# Changing an antibody Fv at its interface with a clostridial glutaredoxin

The starting design is an antibody Fv set against a glutaredoxin from Clostridia. Its heavy chain lies mainly along a target helix and the following loop, while its light chain meets a neighbouring strand.

Target sequence: MVEITVFGSGDSRGHEGCNCGCGHAHSMREAAEVLKKALLEKFGDQVSFRYVDVFSEDIMDFPDVMKVMNQYRLPLTVLNGEPRFHGGLSFDKISAAVAELLGVV

Starting design: VH: QITLKESGPTLVKPTQTLTLTCTFSGFSLSAYEVMVSWIRQPPGKALEWLASILLANMKVNNPSLKSRLTVTKDTSKNQVVLTMTNMDPVDTATYYCARFDPGSSSGEDGGIWGQGTLVTVSS VL: DIQMTQSPSSLSTSVGDRVTITCRASQDVDDWLAWYQQKPGKAPKLLIYAADNLASGVASRFSGSGSGTDFTFTISSLQPEDVATYFCQQLFDLRLTFGQGTKLEIK

Here is the predicted structure of the unmutated complex.
Amino acid sequence: MVEITVFGSGDSRGHEGCNCGCGHAHSMREAAEVLKKALLEKFGDQVSFRYVDVFSEDIMDFPDVMKVMNQYRLPLTVLNGEPRFHGGLSFDKISAAVAELLGVV
Amino acid sequence: QITLKESGPTLVKPTQTLTLTCTFSGFSLSAYEVMVSWIRQPPGKALEWLASILLANMKVNNPSLKSRLTVTKDTSKNQVVLTMTNMDPVDTATYYCARFDPGSSSGEDGGIWGQGTLVTVSS
Amino acid sequence: DIQMTQSPSSLSTSVGDRVTITCRASQDVDDWLAWYQQKPGKAPKLLIYAADNLASGVASRFSGSGSGTDFTFTISSLQPEDVATYFCQQLFDLRLTFGQGTKLEIK
Repeated sequence: MVEITVFGSGDSRGHEGCNCGCGHAHSMREAAEVLKKALLEKFGDQVSFRYVDVFSEDIMDFPDVMKVMNQYRLPLTVLNGEPRFHGGLSFDKISAAVAELLGVV
Repeated sequence: QITLKESGPTLVKPTQTLTLTCTFSGFSLSAYEVMVSWIRQPPGKALEWLASILLANMKVNNPSLKSRLTVTKDTSKNQVVLTMTNMDPVDTATYYCARFDPGSSSGEDGGIWGQGTLVTVSS
Repeated sequence: DIQMTQSPSSLSTSVGDRVTITCRASQDVDDWLAWYQQKPGKAPKLLIYAADNLASGVASRFSGSGSGTDFTFTISSLQPEDVATYFCQQLFDLRLTFGQGTKLEIK
């Protein structure tokens, strides 16, 4: 089983440079929920997925991370305790990394 | 002004363990958590990332070399240390340490590199 | 892992010419791409970060563009001091990877 933890904040995508009124802010948590659903659909019980808001009480379960969260651009994706991706969420990259850890090799 | 300097042996015999030390000046490793990476460059070849030590002493190792690599941080000495076991002539390269600041508000994520140290592996 | 492929591997051209080097990532790295200059016997020097931002103290003839998988590095007018090897680096995946480099020479 691969443990997936995504650390995020209230960082939301702003609407800039578009005069049509398109685009709107999506919370990092909403993006992580879409990702969680897709990963659970693909891998089932071979993965666990947790989104941790660094400004919530949940960060207290990660005291070492809490001490240094300002050192990384969020979101930060951690797989089995190894930090892998930062500054964005990618289903394709996370899926490939999870498959590697599950021993497709 | 922040500087990094690699130190350690310049000649190593095959099968021996290499230990390299990266010493920071003008910056305290105990005061601010940064990403410190070891990167090597064989003569005339591309750069190859070896390992990094990051926030909360989390570590990322190049998976092709991970059984050979250990990275530790000694904040009291302002140092990061690389240990690489079972050296072979193909490991002859210039070894760099580099500091990256991926959380920088200036957006300048690229690193500050040490000058590098050439390590030759031969009988 | 994300492979970085540069083109060309070497380039010989004249002072004043426009130089273009490309870098392709095997997977989308958004704009998390840096360009470095490396002269013989020296450590890499950062020129461009976040695909298109000029690093502090770097001459304005250097520029970068692109996002996702396809990136371009440009020297608008080659100078003699620009003889070096140039390479890209992705920073999205914390397993850092580098392009193989482009050796730039003057005819």

Numbering is sequential along each chain and follows no antibody scheme. The heavy-chain loops cover target Val68, Gln71 and Tyr72. Light-chain CDR-H3's counterpart, CDR-L3, runs beside target Glu82 to His86, making backbone hydrogen bonds and salt bridges.

All structures and binding outcomes here come from prediction, not measurement. Each design is built from and compared with the template, the best design so far, and its changes carry forward only if it becomes the new template.

## Heavy-chain P102N/light-chain D93T

Q: How does P102N/D93T affect recognition of the target?

A: Predicted recognition suffers greatly. In the template, heavy-chain Pro102 rests on target Tyr72, while light-chain Asp93 forms a salt bridge with target Arg84 and touches Phe85. The variant cannot be placed reliably, so its contacts are unknown and neither change can be singled out.

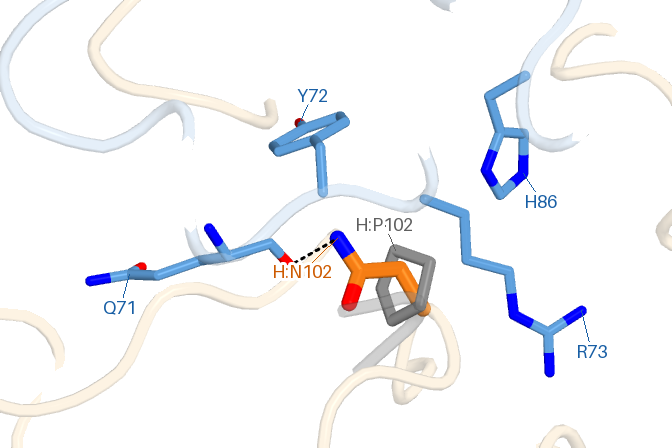
Heavy-chain P102N, with the old side chain gray, the new one orange, and target Gln71, Tyr72, Arg73 and His86 blue. These views use one predicted model apiece and draw its polar contacts as dashes; some don't hold up in repeat predictions, and the text doesn't count them.

## Heavy-chain L55S

Q: If we swap in L55S, does the binder hold the target any differently?

A: Yes, it is predicted to hold on better. Leu55 in CDR-H2 lies against target Val65, Val68 and Tyr72, whereas serine only grazes Asp64 and Val68. Heavy-chain Asn57 gains a hydrogen bond to target Asp64, which loses touch with heavy-chain Ala56. The smaller side chain may let the loop settle more comfortably against the helix. This design becomes the template.

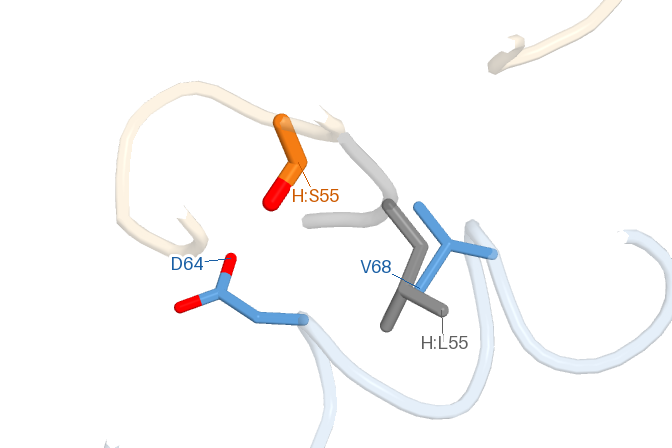
Heavy-chain L55S near target Asp64 and Val68, with the old binder laid onto the new pose.

## Light-chain L94N

Q: Is binding worse or better with L94N?

A: Far worse, by prediction. Leu94 in CDR-L3 nestles among target Tyr72, Pro83, Arg84 and His86, and its backbone hydrogen-bonds to that of Arg84. No dependable pose emerges with asparagine. A polar amide is probably a poor substitute for leucine among these rings.

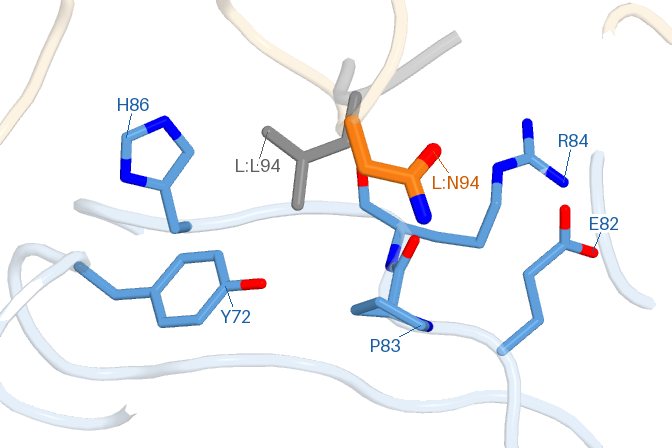
Light-chain L94N laid onto the earlier pose, among target Tyr72, Pro83, Arg84 and His86.

## Light-chain R95Y

Q: In what direction, if any, does R95Y move binding?

A: Predicted binding moves downward. Light-chain Arg95 forms salt bridges with target Glu82 and Glu100, though it lies near the like-charged Arg84. Tyrosine trades those bridges for a hydrogen bond to Glu82 and still touches Arg84. Its rigid, bulky ring may suit this charged patch less well than a flexible polar side chain does.

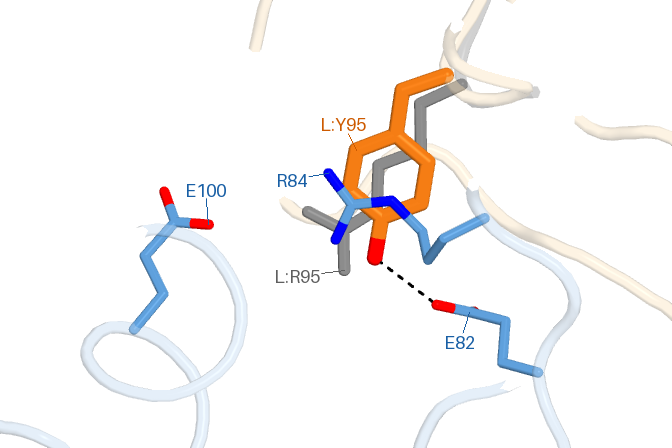
Light-chain R95Y beside target Glu82, Arg84 and Glu100.

## Heavy-chain G103L/light-chain F92A

Q: What does G103L/F92A do to recognition of the target?

A: Predicted recognition improves greatly. Gly103 in CDR-H3 offers only a backbone hydrogen bond to target Gln71, while leucine spreads across Gln71, Tyr72 and Arg73. Light-chain Phe92 presses against target Phe85, His86, Gly88 and Lys93, a surface that alanine merely brushes. Burying the leucine, relieving crowding in CDR-L3, or both could explain the gain. Both changes enter the template.

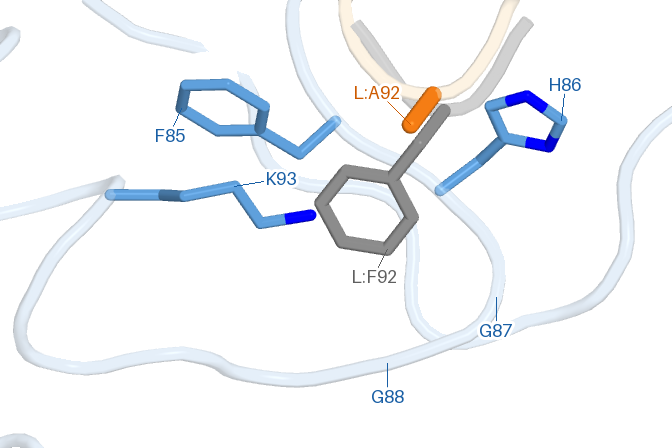
Light-chain F92A beside target Phe85, His86, Gly87, Gly88 and Lys93.

## Heavy-chain E33W/M35V

Q: With E33W/M35V swapped in, does the binder's hold differ?

A: Yes, its predicted hold is much weaker. Heavy-chain Glu33 makes a backbone hydrogen bond with target Gln71, but tryptophan only skims Val68 and Gln71. Heavy-chain Met35 just reaches target Gln71 and Tyr72, and valine makes no lasting contact. Heavy-chain Met58 also leaves target Asp64 and Val68, suggesting that the pair loosens the fit along the helix.

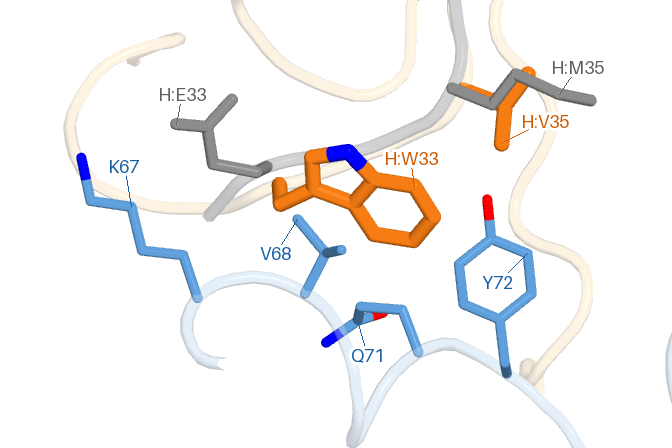
Heavy-chain E33W/M35V facing target Lys67, Val68, Gln71 and Tyr72.

## Heavy-chain V34Y/light-chain D93I

Q: Is binding worse or better with V34Y/D93I?

A: It is computed to be far worse. Heavy-chain Val34 has a backbone hydrogen bond to target Gln71, and light-chain Asp93 pairs with target Arg84. The variant has no trustworthy pose to inspect. Isoleucine cannot keep a salt bridge and tyrosine might distort CDR-H1, but this design cannot separate those effects.

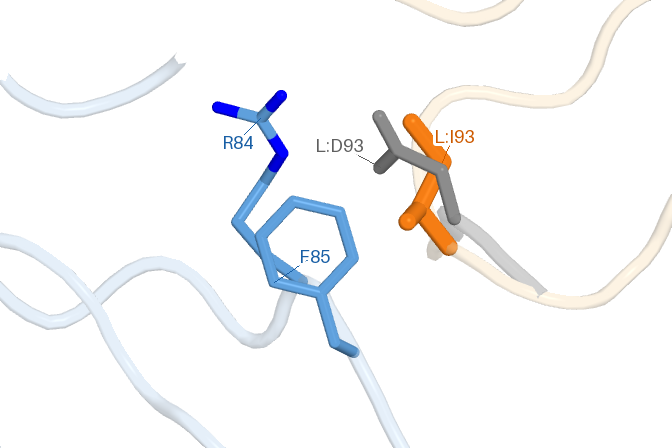
Light-chain D93I laid onto the earlier pose, beside target Arg84 and Phe85.

## Heavy-chain N57Q/light-chain D93L

Q: Which way, if any, does N57Q/D93L move binding?

A: Sharply downward, in the prediction. Heavy-chain Gln57 still touches target Asp64 but lacks asparagine's hydrogen bond. Light-chain Leu93 gives up the salt bridge to target Arg84 and, in a shifted pose, meets Tyr72 and Pro83 to His86. Heavy-chain Tyr32 and Leu54 lose target Gln71 and Pro83, respectively. Broader nonpolar contact apparently fails to replace specific polar pairings, though each change's share is unknown.

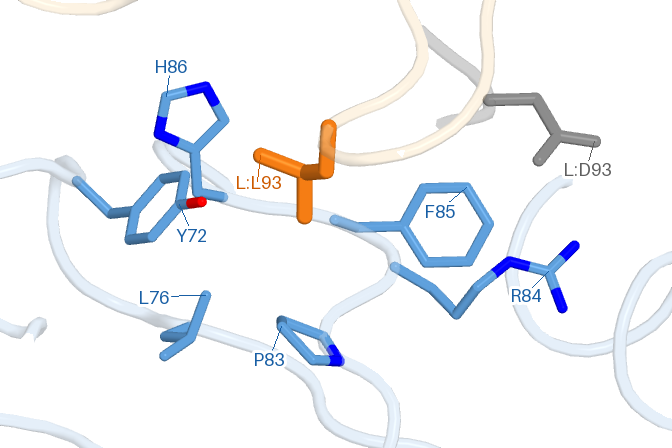
Light-chain D93L near target Tyr72 and Pro83 to His86, with the old binder laid onto the new pose.

## Light-chain D93I

Q: How does D93I alone affect recognition?

A: Predicted recognition suffers badly. Isoleucine keeps the contact with target Phe85 but loses the salt bridge to Arg84, and light-chain Arg95 loses its bridge to target Glu82. This change is enough for a large loss without V34Y, which suggests that the aspartate anchors a network of charges along the strand.

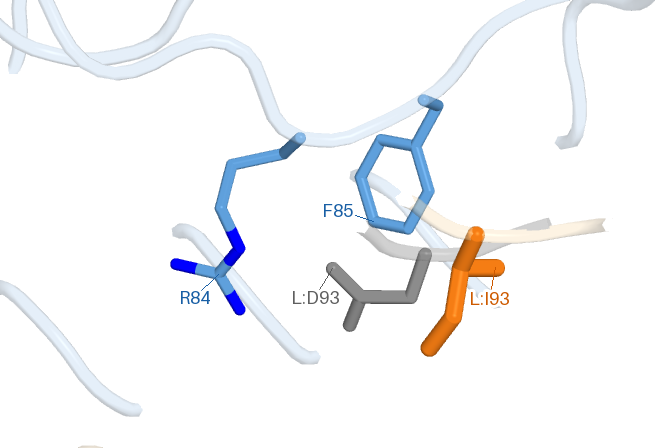
Light-chain D93I beside target Arg84 and Phe85.

## Heavy-chain E33N/light-chain W32Y

Q: If we swap in E33N/W32Y, does the binder hold on any differently?

A: Not really; the modelled hold is about the same. Heavy-chain Asn33 keeps the backbone hydrogen bond to target Gln71 and touches Lys67 and Val68. Light-chain Tyr32 covers target Arg73 and His86 as tryptophan does, adding contact with Gly87 and a hydrogen bond to Arg73. Both may be adequate substitutes, or their effects may cancel. Neither is carried forward.

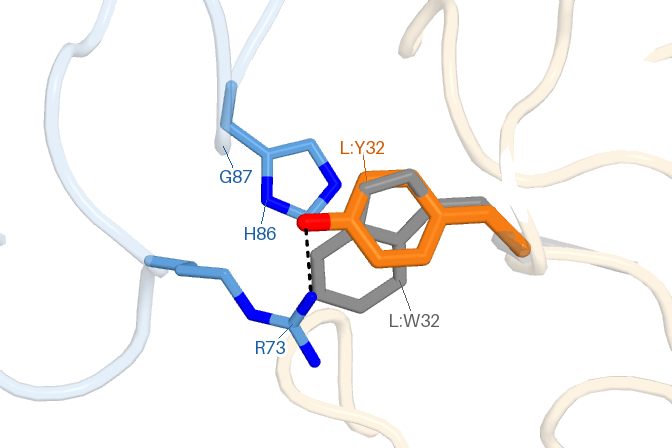
Light-chain W32Y against target Arg73, His86 and Gly87.

## Heavy-chain E33R

Q: Is binding worse or better with E33R?

A: Worse, as modelled. Arginine leans on target Val68, but the backbone hydrogen bond to Gln71 disappears, as does the bridge from light-chain Arg95 to target Glu100. A long, positive side chain may sit awkwardly near target Lys67 and pull CDR-H1 out of position.

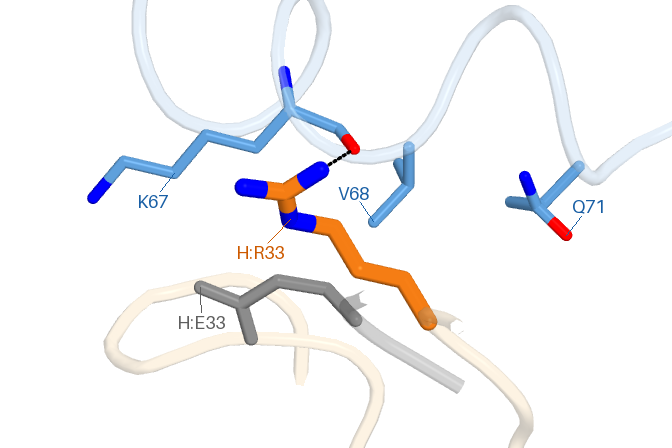
Heavy-chain E33R near target Lys67, Val68 and Gln71.

## Light-chain R95Q

Q: In what direction, if any, does R95Q move binding?

A: Predicted binding essentially stays put. Glutamine gives up the salt bridges to target Glu82 and Glu100, but replaces the like-charge approach to Arg84 with a hydrogen bond. Heavy-chain Lys66 meanwhile pairs with target Glu82. These exchanges seem to balance, so a positive charge here appears dispensable. The template keeps arginine.

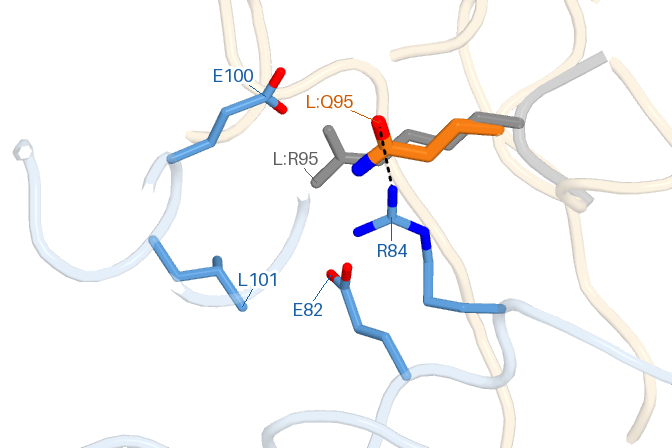
Light-chain R95Q among target Glu82, Arg84, Glu100 and Leu101.

## Light-chain L94H

Q: What effect does L94H have on recognition?

A: Predicted recognition suffers greatly. Histidine retains contact with target Tyr72, Arg84 and His86, keeps the backbone pairing, and adds hydrogen bonds to the backbone of Pro83 and Arg84. The contacts alone do not explain the loss. Burying a polar group here may be costly, which would also fit L94N.

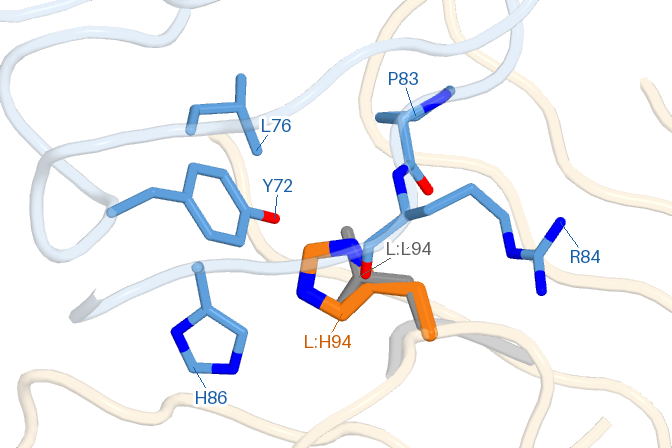
Light-chain L94H among target Tyr72, Leu76, Pro83, Arg84 and His86.

## Light-chain W32E/D93Y

Q: Does swapping in W32E/D93Y alter the binder's hold?

A: Yes, it is predicted to lose much of its hold. Light-chain Glu32 gains a salt bridge to target Arg73 but lacks tryptophan's contact with His86. Light-chain Tyr93 touches target Phe85 and Lys93, without aspartate's bridge to Arg84. Given D93I, that missing bridge is a plausible cause, although W32E may contribute.

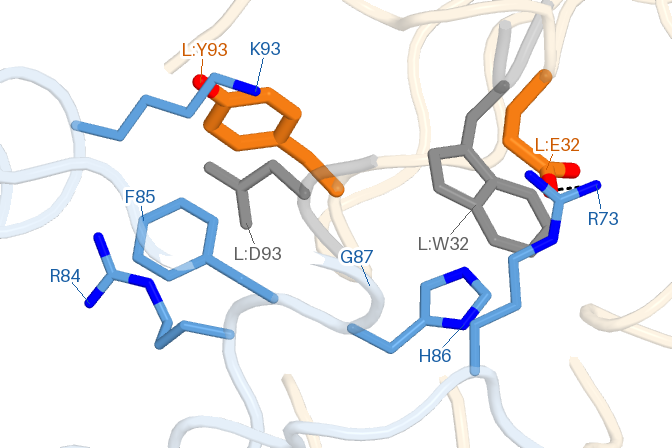
Light-chain W32E/D93Y near target Arg73, Arg84, Phe85, His86 and Lys93.

## Light-chain W32Q

Q: Is binding worse or better with W32Q?

A: Better, by prediction. Trp32 in CDR-L1 lies against target Arg73 and His86. Glutamine keeps the Arg73 contact and hydrogen-bonds to both the side chain and backbone of His86. Light-chain Ala92 also gains a backbone hydrogen bond to that histidine. A slim amide seems to satisfy this polar strand edge better than a broad ring. This design becomes the template.

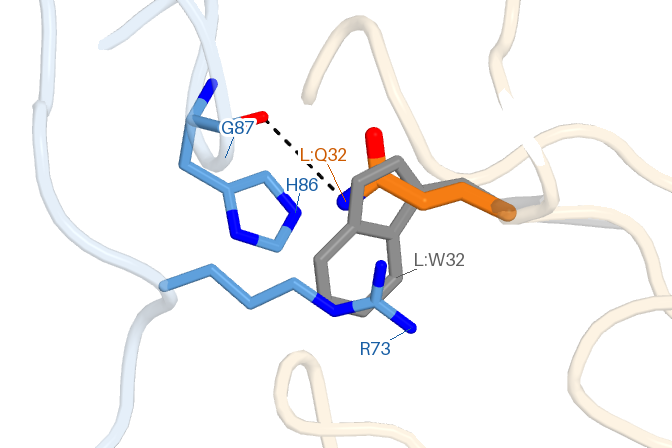
Light-chain W32Q against target Arg73, His86 and Gly87.

## Heavy-chain E33G/L103G

Q: Which way, if any, does E33G/L103G move binding?

A: Computed binding moves downward. Heavy-chain Gly33 exchanges glutamate's contacts with target Val68 and Gln71 for a backbone hydrogen bond to Lys67. Heavy-chain Gly103 recovers its backbone bond to target Gln71 but loses leucine's coverage of Gln71 to Arg73. Less buried surface and floppier loops could both matter, and neither change is isolated.

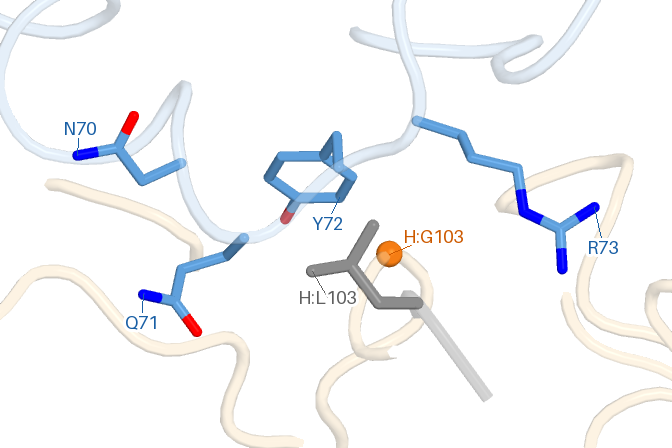
Heavy-chain L103G beside target Asn70, Gln71, Tyr72 and Arg73.

## Heavy-chain P102D

Q: How does P102D affect recognition of the target?

A: Predicted recognition looks essentially the same. Proline rests on target Tyr72, whereas aspartate hardly reaches Asn70 and Gln71. Heavy-chain Leu103 loses target Gln71 and Arg73, but heavy-chain Ser104 gains a backbone hydrogen bond to target Gln71. CDR-H3 seems able to rearrange and compensate. The template keeps proline.

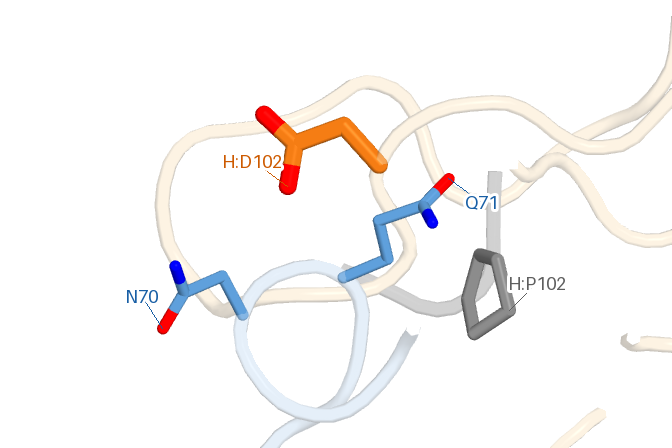
Heavy-chain P102D near target Asn70 and Gln71, with the old binder laid onto the new pose.

## Heavy-chain L55S/G103L with light-chain W32Q/F92A

The best design overall combines these four changes. It is predicted to bind far better than the starting design, and its interface is modelled with confidence.

Final design: VH: QITLKESGPTLVKPTQTLTLTCTFSGFSLSAYEVMVSWIRQPPGKALEWLASILSANMKVNNPSLKSRLTVTKDTSKNQVVLTMTNMDPVDTATYYCARFDPLSSSGEDGGIWGQGTLVTVSS VL: DIQMTQSPSSLSTSVGDRVTITCRASQDVDDQLAWYQQKPGKAPKLLIYAADNLASGVASRFSGSGSGTDFTFTISSLQPEDVATYFCQQLADLRLTFGQGTKLEIK

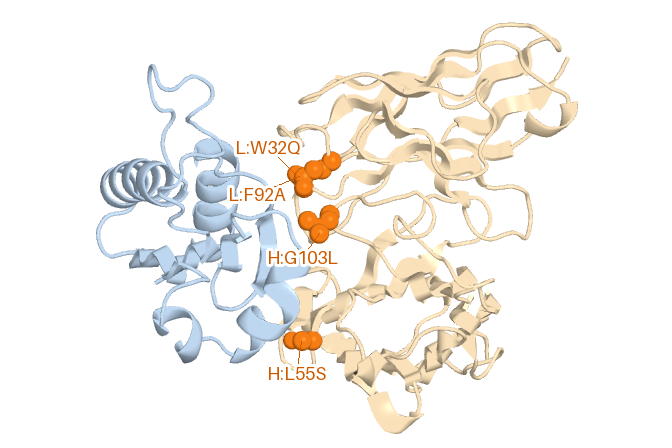
The whole final complex, with the target pale blue, the binder pale orange and the side chains that differ from the start as orange spheres.

## What this target wants from a binder

Along the target strand, the predictions favor light-chain Asp93 paired with target Arg84, and nonpolar light-chain Leu94 tucked among target Tyr72, Pro83 and His86. They also favor a hydrogen-bonding glutamine at light-chain position 32, facing target His86. Light-chain position 95 accepts a flexible polar side chain, either arginine or glutamine.

Along the helix and loop, they favor small serine over leucine at heavy-chain position 55. Leucine at heavy-chain position 103 and alanine at light-chain position 92 are supported as a pair. Heavy-chain position 33 fares best in designs that keep its backbone hydrogen bond to target Gln71, with glutamate or asparagine, while heavy-chain position 102 takes proline or aspartate.

The predictions argue against tyrosine at light-chain position 95 and arginine at heavy-chain position 33. They argue most strongly against removing the charge of light-chain Asp93 or putting a polar side chain in place of light-chain Leu94.